The target is a DUF3783 domain-containing protein from Clostridia. Its binding site combines an exposed strand edge with neighbouring helices and loops, where hydrophobic side chains lie among charged ones.

Target sequence: MGKKVLLYEFKGIRLGQVHKALEKLPFEIRVVERQEYWMTLGYLAGLEGSPALGKRYDGPGMEQEMVVFAGFVGDDIDKTLKAFRENGLAGVGLKAVLTETNKNWNSLQLFEELKKEHAQMHGK

The binder is a nanobody of 116 residues, which starts as: QLQLVESGGGLVQAGGSLRLSCTASGSTYDMGWFRQGPGKEREFVAVINWDGSSTYYVDSVKGRFTISRDNAKNTLYLQMNSLKSEDTAVYYCAARSSPIRADKYWGKGTRVTVSS

Predicted complex (target, then binder):
Amino acid sequence: MGKKVLLYEFKGIRLGQVHKALEKLPFEIRVVERQEYWMTLGYLAGLEGSPALGKRYDGPGMEQEMVVFAGFVGDDIDKTLKAFRENGLAGVGLKAVLTETNKNWNSLQLFEELKKEHAQMHGK
Amino acid sequence: QLQLVESGGGLVQAGGSLRLSCTASGSTYDMGWFRQGPGKEREFVAVINWDGSSTYYVDSVKGRFTISRDNAKNTLYLQMNSLKSEDTAVYYCAARSSPIRADKYWGKGTRVTVSS
């Protein structure tokens, strides 16, 4: 479908940096709010056939920034990562791609899996 | 830690062909080739998905380069035909080692020089 960058926990200046980094790229920015964390990643990315969930999430936020790339092909990710580096965002550690496997996960499930893989990679 | 080792670079005349290889030390998902020419930033060349069913190329190499992979050998290939001087670069192998993470591992590169 369309190409989207889902943003989690970017606030203030950091969110502004993302908008500047992506301003000349043909990607839609989707800021995911905490109350939406129960919705499927597919729904948040606008995939057809991914129904909205009616339930609002009222628990705690995530403890770090996370980005999900949806609908990206070719070098779209590489262009985005270059733009991030050029705009002070090289330190964003949790970056994922939307896949057929994870499109039915909610954002909290993705966050926990991404943290597990990051910890395994760095020994903690 | 995924390790990627490229090989097959060398000196070749314009119009010639060269085949690059990249062997991975572990599980990979999509894999790709990037290149960095003299005085230039690294640029995308080609990418192939985990089972080889989908490929994507930068416009400047379409019809001349073919990306492929042999998962039994854990090896990625780039067949480069009809080489031009502007193809001169260090070619890097890149791969994701996770079904969900966007982060890539990179090889050290192999040099390709295309002479007139």

All structures and binding outcomes here are computed predictions, and none has been measured. Residues are numbered sequentially along each chain, not by an antibody scheme.

In the starting model, the nanobody's third hypervariable loop, CDR3, runs along the target strand from Lys95 to Val97, while its framework faces target Gly74, Asp75, Asp78 and Lys82. Each step makes changes to the parent, the best binder so far, and is judged against it.

## Step 1: S98P+D103G

In CDR3, Ser98 hydrogen-bonds to target Glu117, and Asp103 forms a salt bridge with target Lys95. The variant is predicted to be strongly affinity-lowering, and it cannot be placed reliably on the target. Proline has no hydroxyl and glycine no charge, so the loss of either polar link may be responsible.

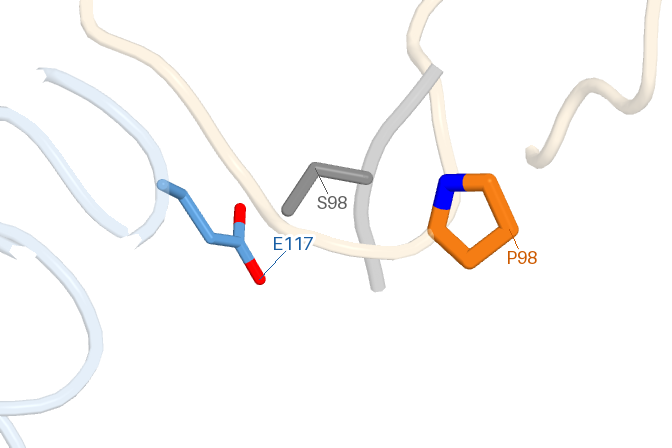
S98P overlaid on the parent's pose near target Glu117, with the old side chain gray, the new one orange and the target blue. Here and below, any dashes link polar atoms that lie close in one sampled model; the discussion ignores those that don't recur across predictions.

## Step 2: I100F+R101L

Binder Ile100 makes a main-chain hydrogen bond with target Val97 and nestles among target Trp105, Leu110, Glu113, Leu114 and Glu117. Binder Arg101 also rests against the last two. In the modelled complex, the pair is a sharply affinity-reducing change. No dependable binding mode emerges, perhaps because a phenyl ring fits poorly in the space that isoleucine fills.

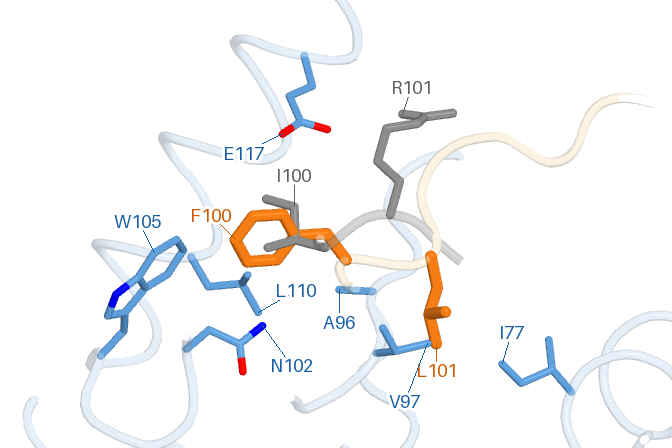
I100F+R101L overlaid on the parent's pose, with target Val97, Trp105, Leu110 and Glu117.

## Step 3: Y56L+A102I

Binder Tyr56, by CDR2, covers target Gly74. Binder Ala102 sits against target Phe69, Ile77, Lys95 and Ala96, its backbone bonded to that of Lys95. Grafting these changes onto the parent is expected to loosen its grip greatly. The docking becomes uncertain, and crowding at position 102 is a plausible cause, although the lost tyrosine ring may contribute.

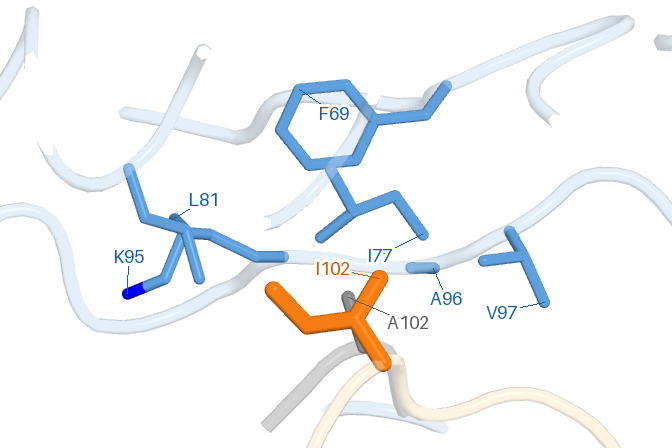
A102I among target Phe69, Ile77, Leu81 and Lys95 to Val97.

## Step 4: S98K+D103G

Lysine replaces the serine bonded to target Glu117, and glycine replaces the aspartate paired with target Lys95. The variant is computed to be strongly affinity-lowering, with no trustworthy placement. Lysine could in principle pair with the glutamate, but any such attraction apparently fails to make up for the original links.

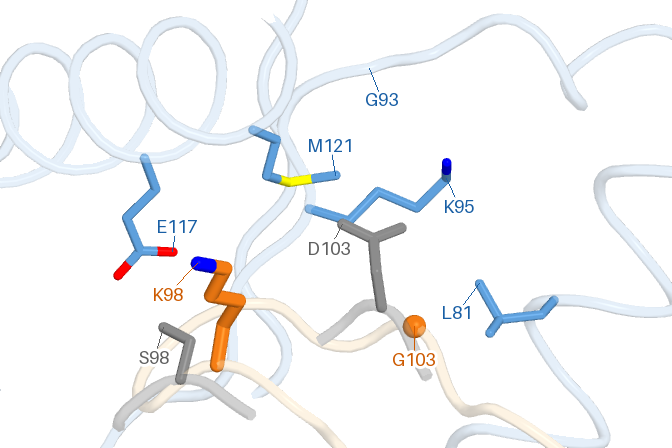
S98K+D103G with target Gly93, Lys95, Glu117 and Met121.

## Step 5: R101L+A102S

Binder Arg101 lies against target Leu114 and Glu117, while the methyl of binder Ala102 faces target Phe69 and Ile77. For the modelled complex, this is a severely affinity-reducing change. The binder's position is left unresolved. Burying a serine hydroxyl among nonpolar groups may be costly, though its effect cannot be separated from the leucine's.

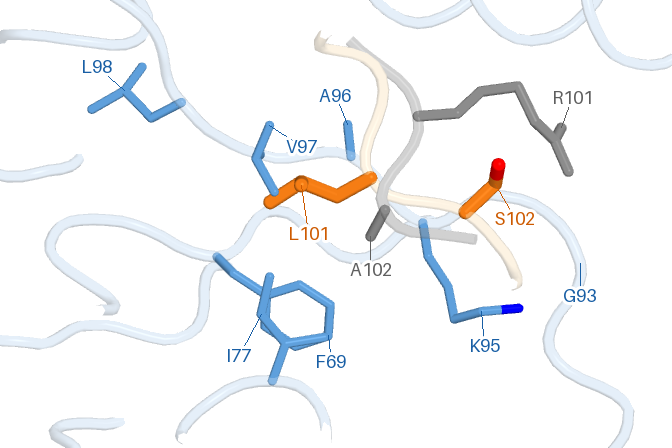
R101L+A102S overlaid on the parent's pose, with target Phe69, Ile77, Lys95 and Ala96.

## Step 6: I100F+K104G

Binder Ile100 occupies the patch around target Trp105, and binder Lys104 forms a salt bridge with target Asp78. Bringing both changes into the parent greatly weakens its predicted hold. No clear arrangement is found. Glycine gives up the charge pair and adds flexibility, which may compound the difficulty of housing a ring at position 100.

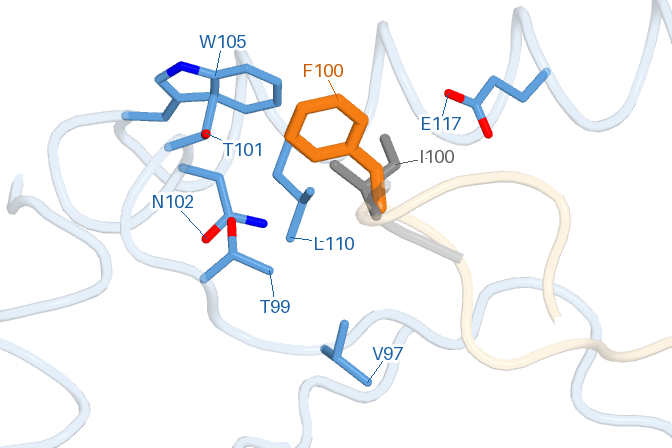
I100F overlaid on the parent's pose, with target Val97, Trp105, Leu110 and Glu117.

## Step 7: S98D+Y105D

Binder Ser98 bonds to target Glu117, whereas binder Tyr105, at the end of CDR3, only grazes target Met121. The variant is predicted to be heavily affinity-lowering, and its contacts cannot be assigned. A carboxylate at position 98 would probably repel the glutamate that serine engages.

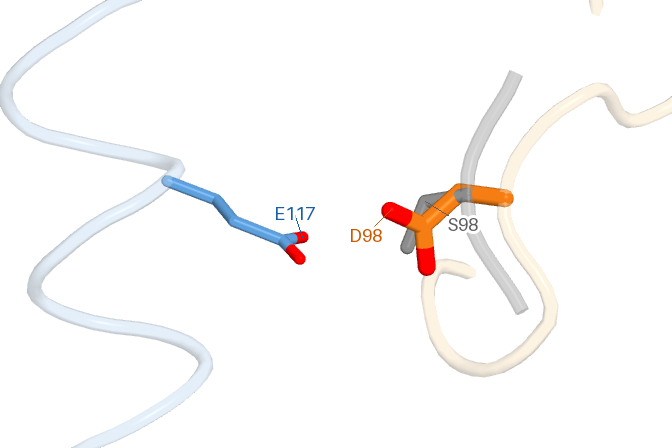
S98D beside target Glu117.

## Step 8: I100V+Y105P

Valine shortens binder Ile100, which reaches target Trp105 and Leu114, and proline replaces the tyrosine that brushes target Met121. In the computed complex, the pair reduces affinity by a wide margin. The model settles on no convincing orientation. Valine may underfill the hydrophobic patch, and proline may distort the base of the loop.

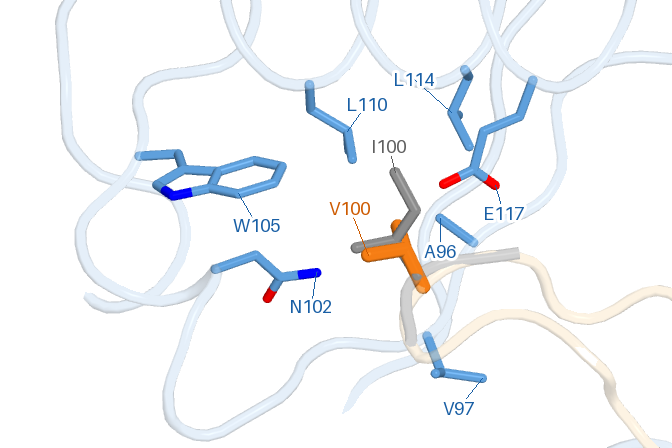
I100V with target Val97, Trp105, Leu110 and Leu114.

## Step 9: I100F+R101K

Binder Ile100 and Arg101 both lean on target Leu114 and Glu117, with the isoleucine also reaching target Trp105, Leu110 and Glu113. Grafting this pair onto the parent is predicted to loosen its grip.

Binder Phe100 keeps the backbone bond to target Val97 and the hydrophobic contacts, but loses those with target Glu113 and Glu117. Binder Lys101 retains only target Leu114. A ring can thus be housed, seemingly at the price of a poorer fit along the helix.

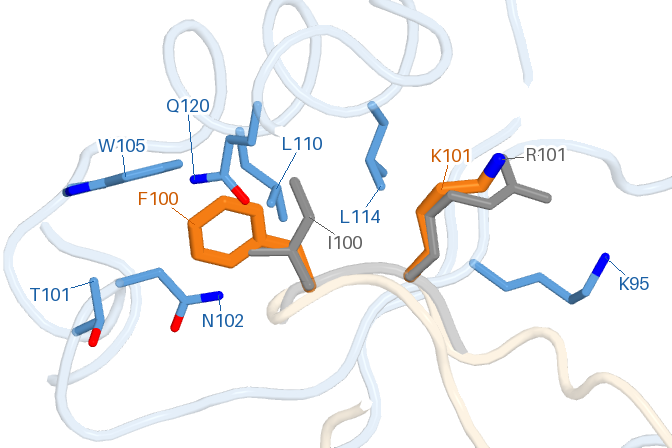
I100F+R101K with target Trp105, Leu110, Leu114 and Gln120.

## Step 10: S98F+P99V

Binder Ser98 engages target Glu117, and its neighbour Pro99 skims target Val97, Thr99 and Glu117. The variant is modelled as strongly affinity-lowering, without a credible bound geometry. Phenylalanine cannot supply serine's side-chain hydrogen bond, and removing proline may relax a useful bend.

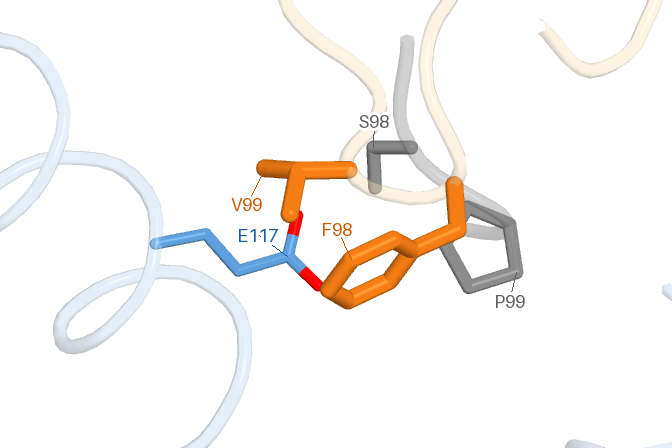
S98F+P99V overlaid on the parent's pose near target Glu117.

## Step 11: R101K+A102F

Binder Arg101 touches target Leu114 and Glu117, and binder Ala102 tucks in beside target Phe69 and Ile77. For the binder on its target, this is predicted to be a steeply affinity-reducing change. No reliable complex results. The likely difficulty is bulk, since a ring in place of a methyl could push the paired backbones apart.

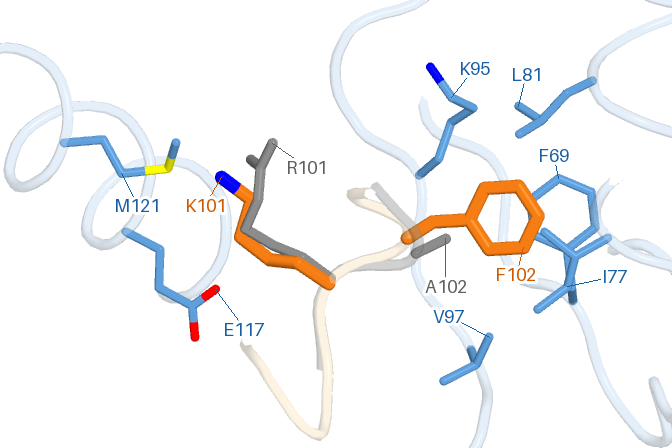
R101K+A102F with target Phe69, Ile77, Lys95 and Glu117.

## Step 12: V47I+R101T

Binder Val47, just before CDR2, makes only glancing contact with target Gly74, while binder Arg101 lies along target Leu114 and Glu117. Grafting the changes onto the parent improves its predicted grip, and this variant becomes the parent.

Binder Ile47 now sits against target Gly74, and binder Thr101 touches the target only lightly. Elsewhere, binder Asp103 gains contact with target Met121, while binder Ile100 loses target Leu110 and Leu114. This mixed exchange does not clearly explain the gain. A beta-branched threonine may favor an extended backbone, but neither change is tested alone.

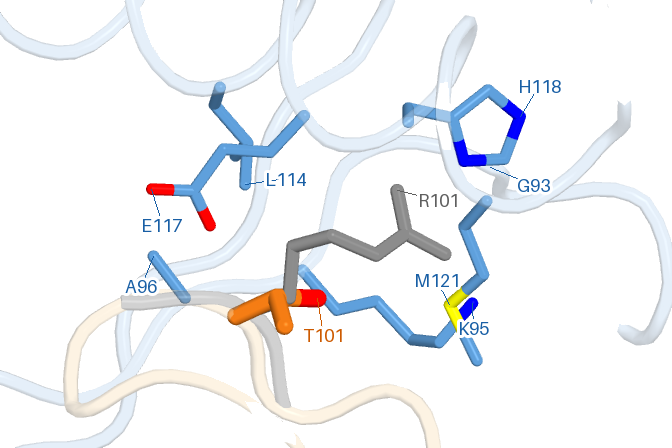
R101T with target Lys95, Ala96, Leu114, Glu117 and Met121.

## Step 13: R96L+Y105I

In the new parent, binder Arg96 rests on target Val97 and binder Tyr105 on target Met121. The variant is computed to be severely affinity-lowering, and its placement is uncertain. Although both target partners are nonpolar, the shorter aliphatic replacements may fail to reach them or to support the ends of CDR3.

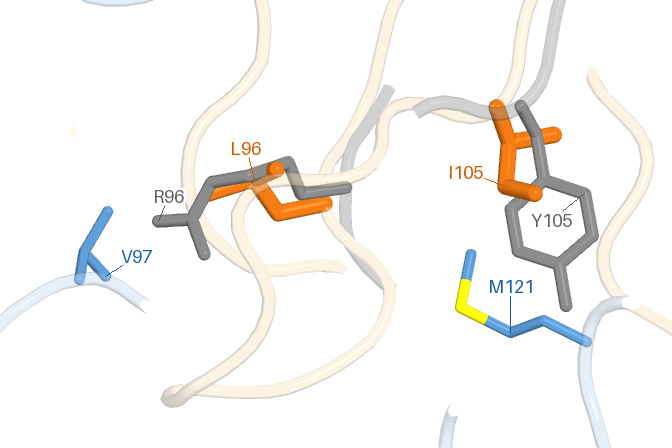
R96L+Y105I with target Val97 and Met121.

## Step 14: I100W+A102Q

Binder Ile100 and Ala102 bond to the backbone of target Val97 and Lys95, their side chains meeting target Trp105 and Phe69, respectively. In the modelled complex, the pair is a drastically affinity-reducing change. No well-defined interface remains, plausibly because larger side chains keep the loop from reaching the strand.

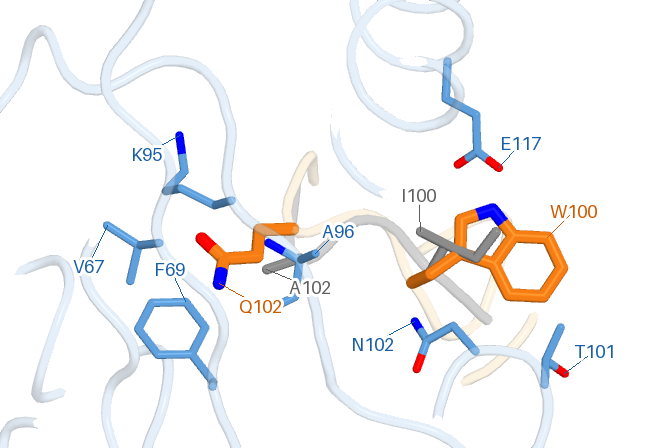
I100W+A102Q overlaid on the parent's pose, with target Phe69, Lys95, Ala96 and Glu117.

## Step 15: I100F+D103G

Binder Ile100 contacts target Trp105, Glu113 and Glu117, while binder Asp103 pairs with target Lys95 and touches target Met121. Adding these changes to the parent is expected to slacken its hold greatly. The binder cannot be positioned with confidence. Losing the salt bridge probably adds to an imperfect aromatic fit.

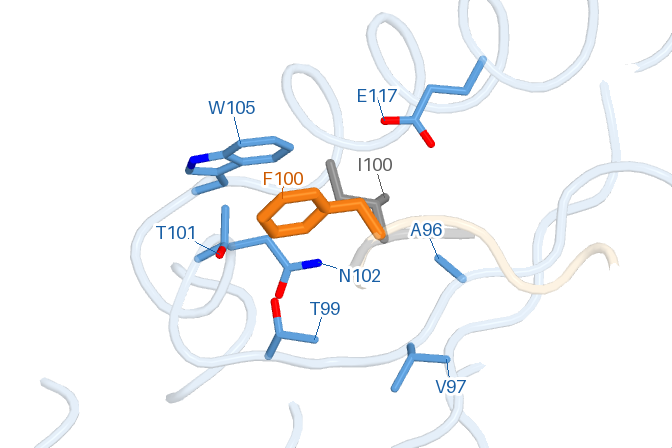
I100F overlaid on the parent's pose, with target Val97, Asn102, Trp105 and Glu117.

## Step 16: Y56H+D103N

Histidine replaces the tyrosine over target Gly74, and asparagine replaces the aspartate that meets target Lys95 and Met121. The variant is predicted to be strongly affinity-lowering.

Binder His56 still covers target Gly74. Binder Asn103 stays against target Met121 and hydrogen-bonds to target Lys95 and the backbone of target Gly93, but the salt bridge is gone. Because asparagine keeps roughly the shape of aspartate, this suggests that the charge itself matters, although the histidine may share the blame.

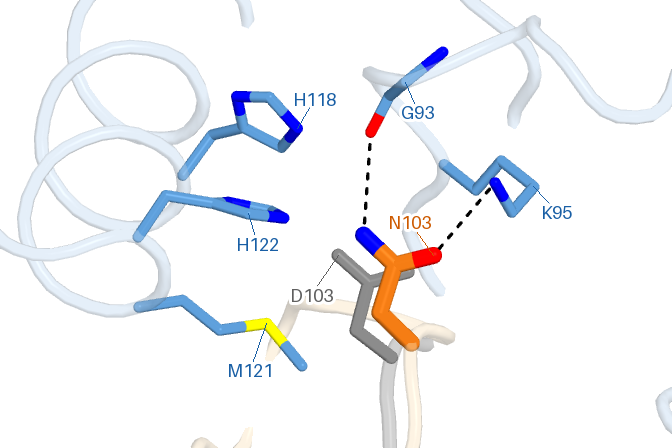
D103N with target Gly93, Lys95, His118 and Met121.

## Step 17: I47V+S54R

Binder Ile47, against target Gly74, returns to valine, and arginine replaces Ser54, a CDR2 residue with no lasting target contact. In the modelled complex, this is an affinity-enhancing change, and the variant becomes the parent, carrying R101T with it.

Binder Val47 maintains the contact with target Gly74, so isoleucine appears unnecessary there. Binder Arg54 finds no steady partner, and the contacts leave the gain unexplained. Longer-range attraction to acidic target residues is one possibility.

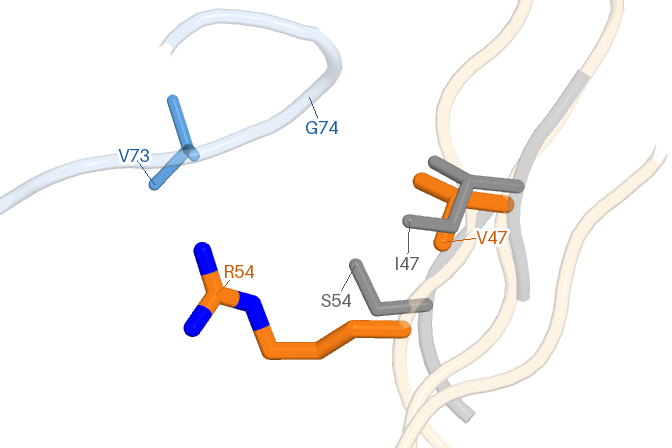
I47V+S54R with target Val73 and Gly74.

## Step 18: Y29L+S98R

Binder Tyr29, in CDR1, has no persistent contact with the target, while binder Ser98 still bonds to target Glu117. Grafting the pair onto the parent greatly loosens its computed grip. No secure docking is found. Arginine complements glutamate in charge but may be too long for serine's place, and an indirect effect of Y29L cannot be excluded.

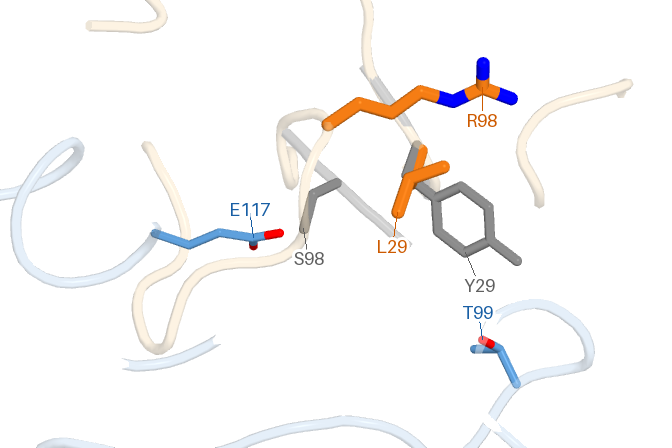
Y29L+S98R overlaid on the parent's pose, with target Thr99 and Glu117.

## Step 19: R96K+I100L

Binder Arg96 now just brushes target Val97. Binder Ile100 bonds to that valine's backbone and lies against target Trp105 and Glu117. The variant is predicted to be sharply affinity-lowering, with its orientation undetermined. Charge and hydrophobicity are both conserved, so the loss may reflect finer features, such as isoleucine's branching or arginine's guanidinium group.

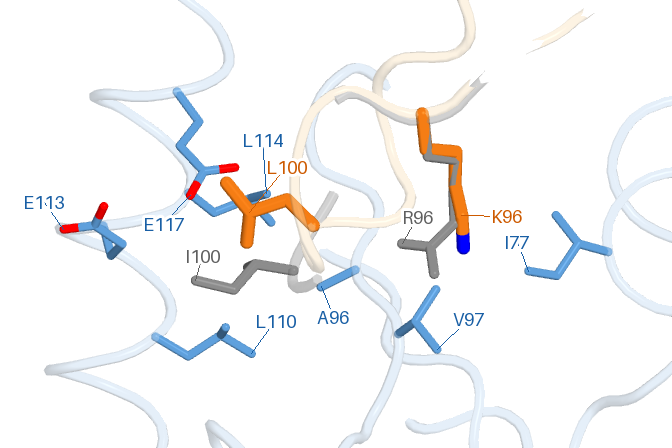
R96K+I100L with target Val97, Leu110, Leu114 and Glu117.

## The resulting design and what the target favors

The best design is that of step 17, which differs from the start by S54R+R101T. It is predicted to bind far better than the starting nanobody, and its interface is modelled with moderate confidence.

Final sequence: QLQLVESGGGLVQAGGSLRLSCTASGSTYDMGWFRQGPGKEREFVAVINWDGSRTYYVDSVKGRFTISRDNAKNTLYLQMNSLKSEDTAVYYCAARSSPITADKYWGKGTRVTVSS

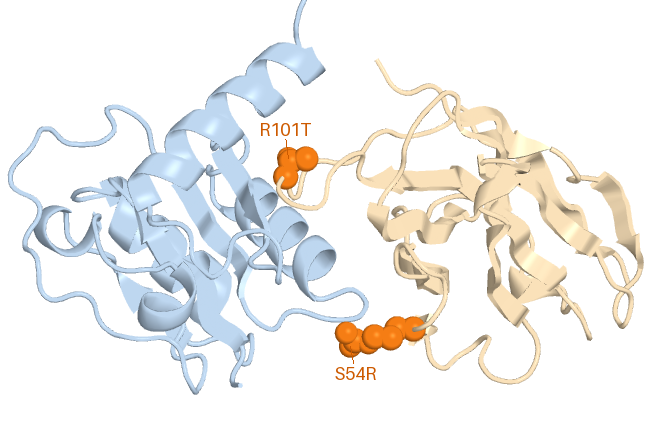
The final complex, with the target pale blue, the binder pale orange and the side chains of S54R+R101T as orange spheres.

The predictions favor a CDR3 that pairs with the target's strand edge, through backbone bonds from binder Ile100 to target Val97 and from binder Ala102 to target Lys95. Position 100 seems to want isoleucine's particular shape beside target Trp105, and position 102 a small nonpolar group beside target Phe69 and Ile77. Around them, the favored binder has a short hydrogen-bond donor at 98 for target Glu117, an acid at 103 for target Lys95 and a base at 104 for target Asp78.

Supporting contacts come from binder Phe34, Phe44, Val47 and Tyr56, which together cover target Gly74, Asp75 and Asp78. Binder Pro99 meets target Thr99 and Thr101, and binder Gln1 and Tyr105 reach target Met121.

Since every step combines changes, lessons about single positions remain inferences. The predictions disfavor replacing binder Ser98, reshaping Ile100, adding bulk or polarity at Ala102, and removing the charges at 103 and 104. They favor keeping that core intact and varying its surroundings, as with threonine at binder position 101 and arginine at 54.